# Shaping a minibinder against a Brachyspira HicB family protein

Let's begin with a histidine. It sits on a helix of our target, a HicB family protein from Brachyspira, between a largely nonpolar surface and a cluster of acidic side chains. Our 64-residue minibinder reaches across all three features.

Here is the target: MNGKVYAYVSDIVKSKSGYNILFYDFPGCVSAGKTLEETIKNGKMALQMHIEGMIEDKEKIPKPSSLEKIIKEDKDIKPEIRILIELEKLLPIKKH

And here is the starting binder: MPRRYIPTPRHRAYRRFFREMMERIPLEFLRALLDYIERYPPEKRSIMAQILEELLEEIIARKA

Nobody has measured binding here, and every structure and effect we discuss is a computed prediction.

That histidine is the target's His50. The binder's first helix hydrogen-bonds to it through Tyr14, and its third helix rests Met48 against it. The binder's second helix lies over the target's Leu22, Val30 and the loop between them. We compare each variant with the working design, meaning the best one so far, and every substitution is in the binder.

## 1. I25G

With I25G, predicted affinity falls sharply. Ile25, in the loop after the binder's first helix, rests against the target's Asn20 and Val30. With glycine there, the binder cannot be placed reliably, so we have no new contacts to read. Glycine removes the side chain and loosens the backbone, and either effect could be responsible.

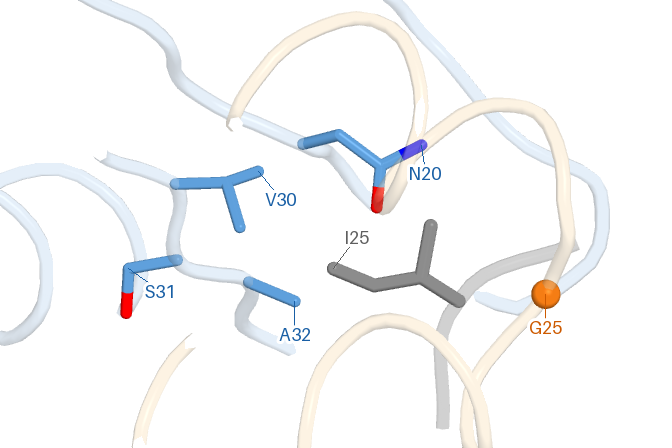
I25G is overlaid on the earlier pose, with the old side chain in gray, the new residue in orange, and target Asn20, Val30, Ser31 and Ala32 in blue. Here and below, any dashes link polar atoms that lie close in one sampled model; a bond that most other predictions lack is treated as absent in the text.

## 2. R24M

R24M leaves predicted binding essentially unchanged. At the end of the binder's first helix, Arg24 only grazes the target's Ser17, Ala32, Gly33 and Glu38, and methionine just brushes the first two. Neither side chain seems to contribute much in this setting, and arginine stays.

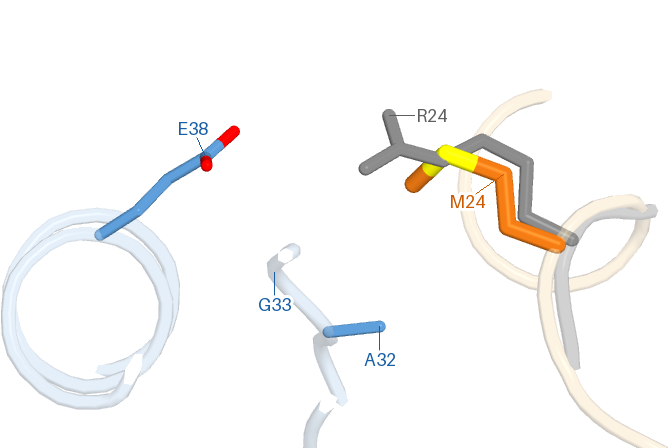
R24M is shown beside target Ala32, Gly33 and Glu38.

## 3. R10H

Computed binding holds about level with R10H. The binder's Arg10 forms salt bridges with Glu52 and Glu56 on the target helix. Histidine gives up both, but still touches Glu56 and hydrogen-bonds to the backbone of target Gly53. That new bond may offset the lost charge pairing. We keep arginine.

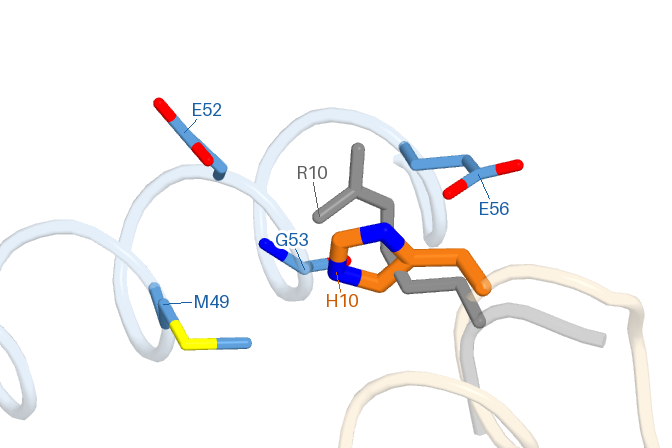
R10H appears with target Met49, Glu52, Gly53 and Glu56.

## 4. L52T

For L52T, predicted affinity is about the same. Leucine and threonine both sit against the target's Gly28 from the binder's third helix. Elsewhere, binder Thr8 gains a hydrogen bond to target Glu56, while binder Phe18 and Ile25 lose some packing. These shifts may cancel, and leucine remains.

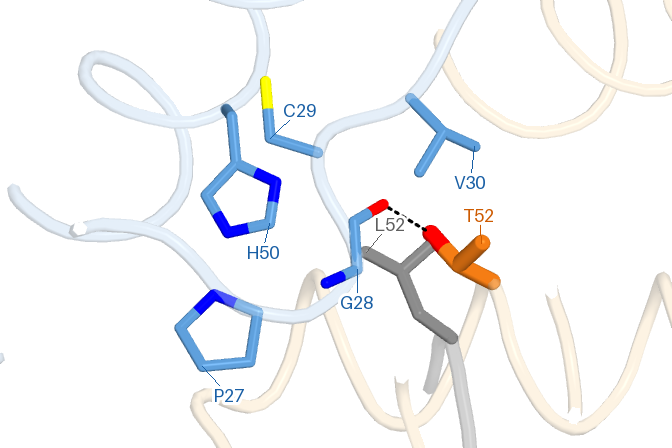
L52T is drawn near target Pro27, Gly28, Cys29, Val30 and His50.

## 5. M22I

M22I is predicted neither to stabilize nor to destabilize the complex appreciably. Met22, on the binder's first helix, reaches the target's Val30, whereas the shorter, branched isoleucine finds no lasting partner. Binder Phe18 and Ile25 again lose contacts, and binder Ser46 gains a hydrogen bond to target His50. The methionine contact looks dispensable here, but the substitution is not carried forward.

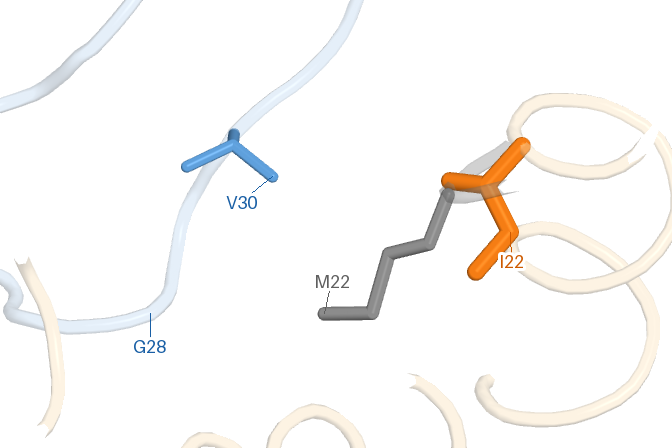
M22I is shown with target Gly28 and Val30.

## 6. S46E

Computed binding goes down steeply with S46E. Ser46 lies in the loop just before the binder's third helix, against the target's Met54. The variant has no trustworthy bound arrangement, so we can only infer a cause: glutamate may be too long for the space, or be repelled by the target's nearby Glu59.

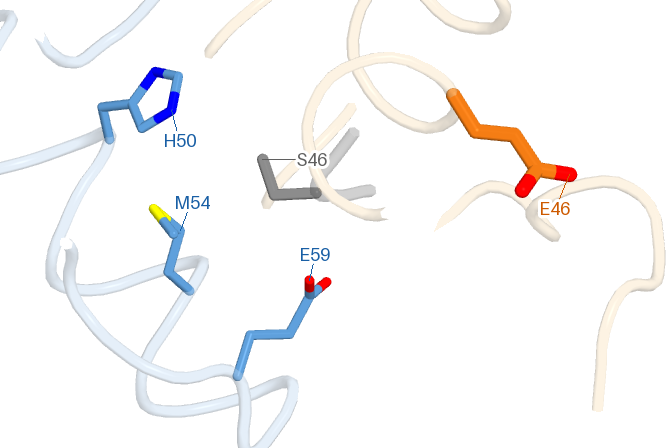
S46E is laid onto the earlier pose beside target His50, Met54 and Glu59.

## 7. S46K

S46K puts the opposite charge at the same position, and predicted binding is greatly reduced. Serine's fit against target Met54 again gives way to a complex too uncertain to interpret. Since both charges fare badly, repulsion alone is a poor explanation. More likely, this spot needs a small, uncharged residue, or serine helps the following helix start. Serine stays.

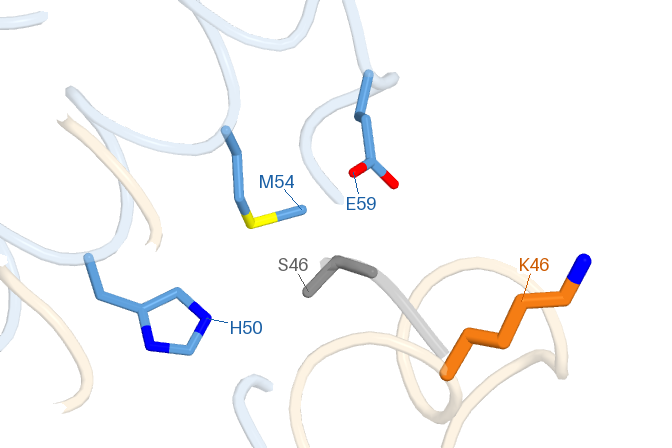
S46K is superimposed on the earlier pose with target His50, Met54 and Glu59.

## 8. I25M

Predicted affinity hardly moves with I25M. Methionine keeps the contact with target Val30 and touches Ser31 in place of Asn20. Compare this with glycine: a different nonpolar side chain is tolerated, while having none is not. Because Ile25 lost contacts without penalty in variants 4 and 5, its role may include restraining the binder's loop. We retain isoleucine.

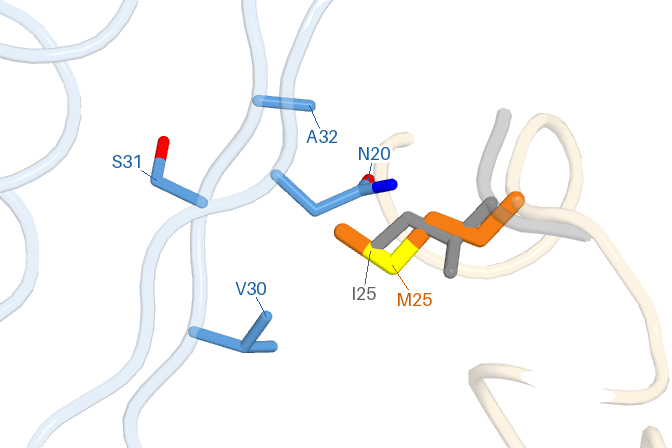
I25M appears alongside target Asn20, Val30, Ser31 and Ala32.

## 9. Y36Q

With Y36Q, computed binding goes up. Tyr36, on the binder's second helix, lies against the target's Tyr24 and Pro27 and hydrogen-bonds to the Tyr24 backbone. Glutamine merely brushes target Asp74, so the contacts do not explain the gain. Perhaps the bulky ring hinders the way the rest of the helix settles. This variant becomes the working design.

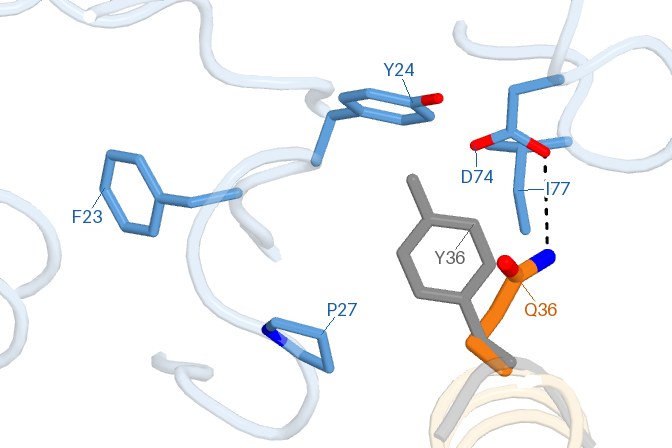
Y36Q is shown among target Phe23, Tyr24, Pro27, Asp74 and Ile77.

## 10. M48L

Predicted binding is effectively unchanged by M48L. From the binder's third helix, leucine covers the same target residues as methionine: His50, Gly53 and Met54. This patch appears to accept either medium-sized nonpolar side chain, and we continue with methionine.

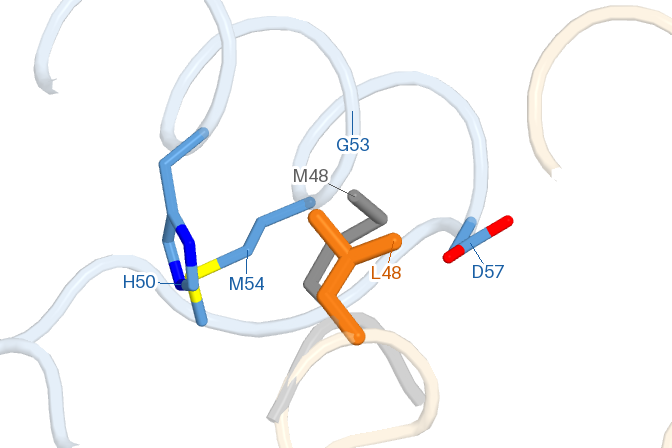
M48L is drawn with target His50, Gly53, Met54 and Asp57.

## 11. L52T

L52T returns, now alongside Gln36, and predicted affinity falls. Threonine keeps leucine's contact with target Gly28 and adds a hydrogen bond to its backbone, but binder Met22 loses its hold on target Val30. The same substitution was neutral earlier, so its cost seems to depend on the surrounding design, and the contacts offer no clear cause. Leucine stays.

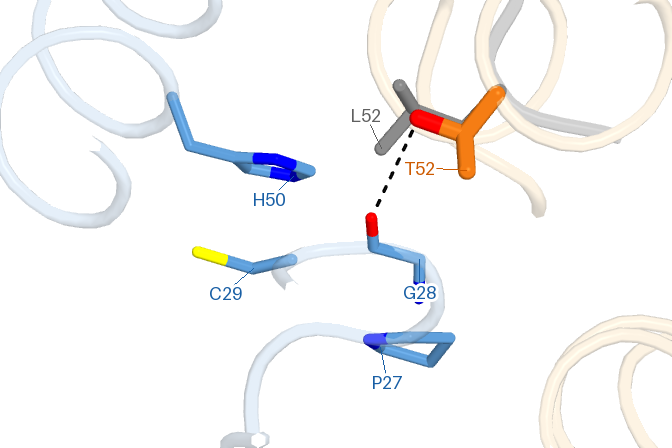
L52T appears beside target Pro27, Gly28, Cys29 and His50.

## 12. Q36F+I47V

Together, Q36F+I47V are predicted to destabilize the complex. Phenylalanine restores ring packing against the target's Tyr24 and Pro27. Valine, at the start of the binder's third helix, keeps the backbone hydrogen bond to target Glu59 but loses isoleucine's contact with Asp57. The result fits the idea that a ring is unhelpful at binder position 36, although the shorter valine could equally be responsible. Neither is kept.

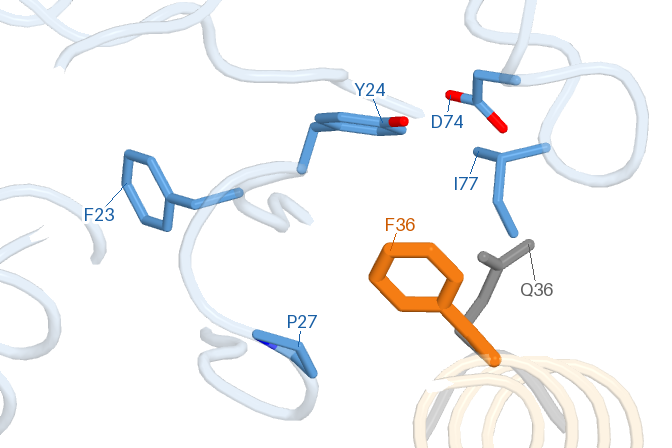
The Q36F substitution is shown with target Phe23, Tyr24, Pro27, Asp74 and Ile77.

## 13. I25V

I25V leaves computed binding about where it was. In the working design, Ile25 touches target Val30, and valine touches both Val30 and Asn20. The binder's neighboring Arg24 also gains a contact with target Ala32 and a salt bridge to Glu38, without evident benefit. Valine thus joins methionine as a tolerated alternative, and isoleucine remains.

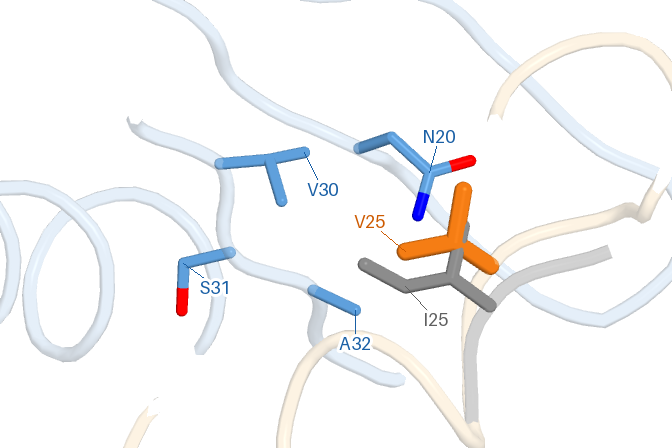
I25V is drawn near target Asn20, Val30, Ser31 and Ala32.

## 14. F18Q

Predicted affinity rises with F18Q. Phe18, on the binder's first helix, leans on the target's Ala46, while glutamine instead hydrogen-bonds to the backbone of target Val30. An available backbone group on a strand is a natural partner for an amide, and a phenyl ring cannot satisfy it in that way.

The gain may also reflect closer seating overall: binder Thr8 now hydrogen-bonds to target Glu56, and binder Met21 and Arg24 meet target Asn42 and Ala32, respectively. We carry Gln18 forward with Gln36.

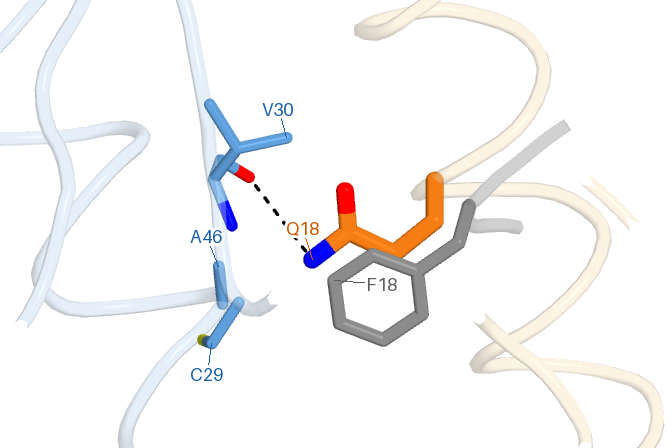
F18Q is shown beside target Cys29, Val30 and Ala46.

## 15. P26T

P26T is predicted to destabilize the complex severely. The binder's Pro26 makes only glancing contact with target Asn20, yet the threonine variant has no dependable position on the target. So slight a contact hardly explains the loss. Proline restricts the backbone, and it may set the turn between the binder's first two helices. We keep it.

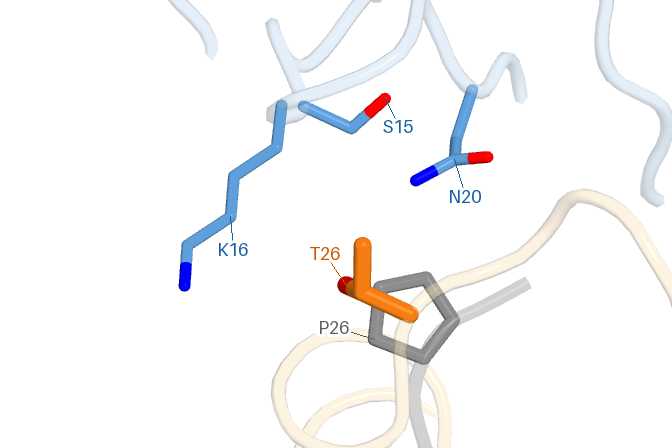
P26T is overlaid on the earlier pose near target Ser15, Lys16 and Asn20.

## 16. T8S

With T8S, predicted binding is much the same. Thr8, in the loop leading into the binder's first helix, both touches and hydrogen-bonds to target Glu56. Serine preserves the bond without the packing, which suggests that threonine's methyl group adds little. The working design retains threonine.

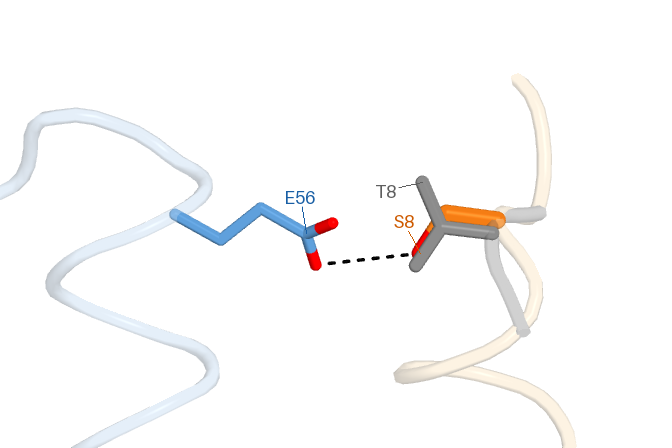
T8S appears next to target Glu56.

## 17. H11Y

Computed binding goes down with H11Y. On the binder's first helix, either residue touches and hydrogen-bonds to target Asp57. The differences lie nearby: binder Thr8 loses its bond to target Glu56, and binder Arg10 and Ile47 lose packing against target Glu52 and Asp57, respectively. The longer tyrosine may hold its neighbors away from the acidic helix. Histidine stays.

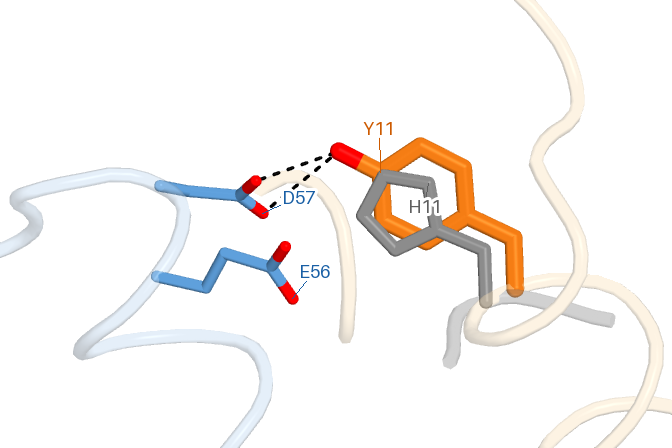
H11Y is drawn with target Glu56 and Asp57.

## 18. R10L+M48R

For R10L+M48R, predicted affinity falls a long way. Leucine at binder position 10 still touches target Glu56 but forfeits the salt bridges to Glu52 and Glu56. Arginine at binder position 48 keeps contact with target His50 and Gly53 but loses Met54, and binder Thr8 loses its hydrogen bond too. Removing a charge from an acidic patch and adding one to a packed surface could each be costly, and this pair cannot separate them. Both are dropped.

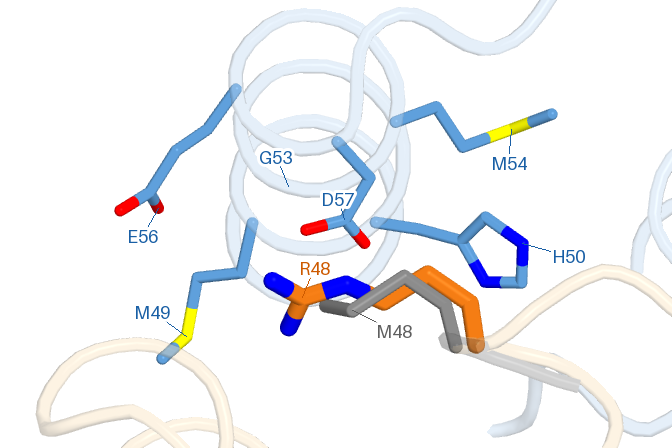
The M48R substitution is shown with target Met49, His50, Gly53, Met54, Glu56 and Asp57.

## 19. L33A+D35R

Predicted binding is improved by L33A+D35R, both on the binder's second helix. Leu33 rests on the target's Leu22 and Val30, whereas alanine only skims Gly28 and Val30. Binder Asp35 has no steady partner, but arginine forms a salt bridge with target Asp76.

Meanwhile, binder Phe29 adds contacts with target Ile21 and Val30, and binder Ile25 with target Ser31. The smaller alanine may let its neighbors approach, the new charge pair may help, or both. We keep the two together.

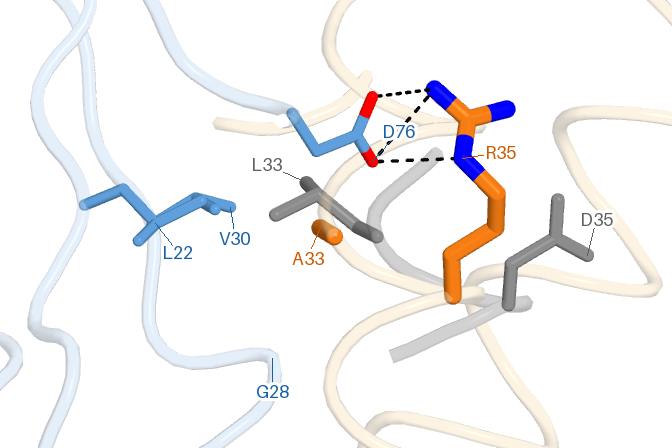
L33A+D35R is shown with target Leu22, Gly28, Val30 and Asp76.

## What this target wants from a binder

The best design combines F18Q+L33A+D35R+Y36Q. Its predicted binding is greatly improved over the start, and its interface is modelled with confidence.

Its sequence is: MPRRYIPTPRHRAYRRFQREMMERIPLEFLRAALRQIERYPPEKRSIMAQILEELLEEIIARKA

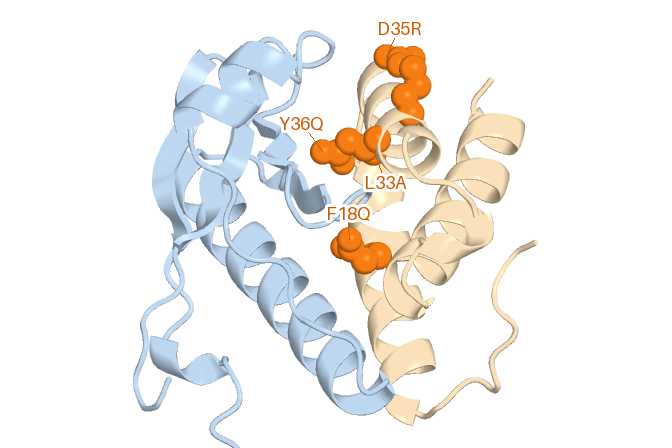
The whole final complex shows the target in pale blue and the binder in pale orange, with the side chains changed by F18Q+L33A+D35R+Y36Q as orange spheres.

Let's return to the target's His50. Around it, the predictions favor nonpolar cover: binder Tyr14 and Phe17 lie along the target helix, though neither was varied, and binder position 48 takes methionine or leucine. Over the target's strands, the binder places Phe29 and a nonpolar residue at 25, where isoleucine, valine and methionine all serve. At binder position 18, glutamine bonded to the target's Val30 backbone is preferred to phenylalanine.

The target's acidic residues are met by positive charges and hydrogen-bond donors. The binder's Arg3, Arg10, Arg24 and Arg35 form salt bridges, although methionine at 24 and histidine at 10 were tolerated. Threonine or serine suits binder position 8, and histidine suits 11. At binder position 36, the predictions favor glutamine, which in the final complex touches target Pro27 and bonds to the Gly28 backbone.

As for what to avoid in the binder, the predictions argue most strongly against glycine at 25, threonine in place of Pro26, long charged residues at 46, and the R10L+M48R pair. They also disfavor tyrosine at 11 or 36, and make leucine a safer choice than threonine at 52. Overall, they favor a binder with well-supported turns, nonpolar side chains of fitting size, and polar groups where the target offers them a partner.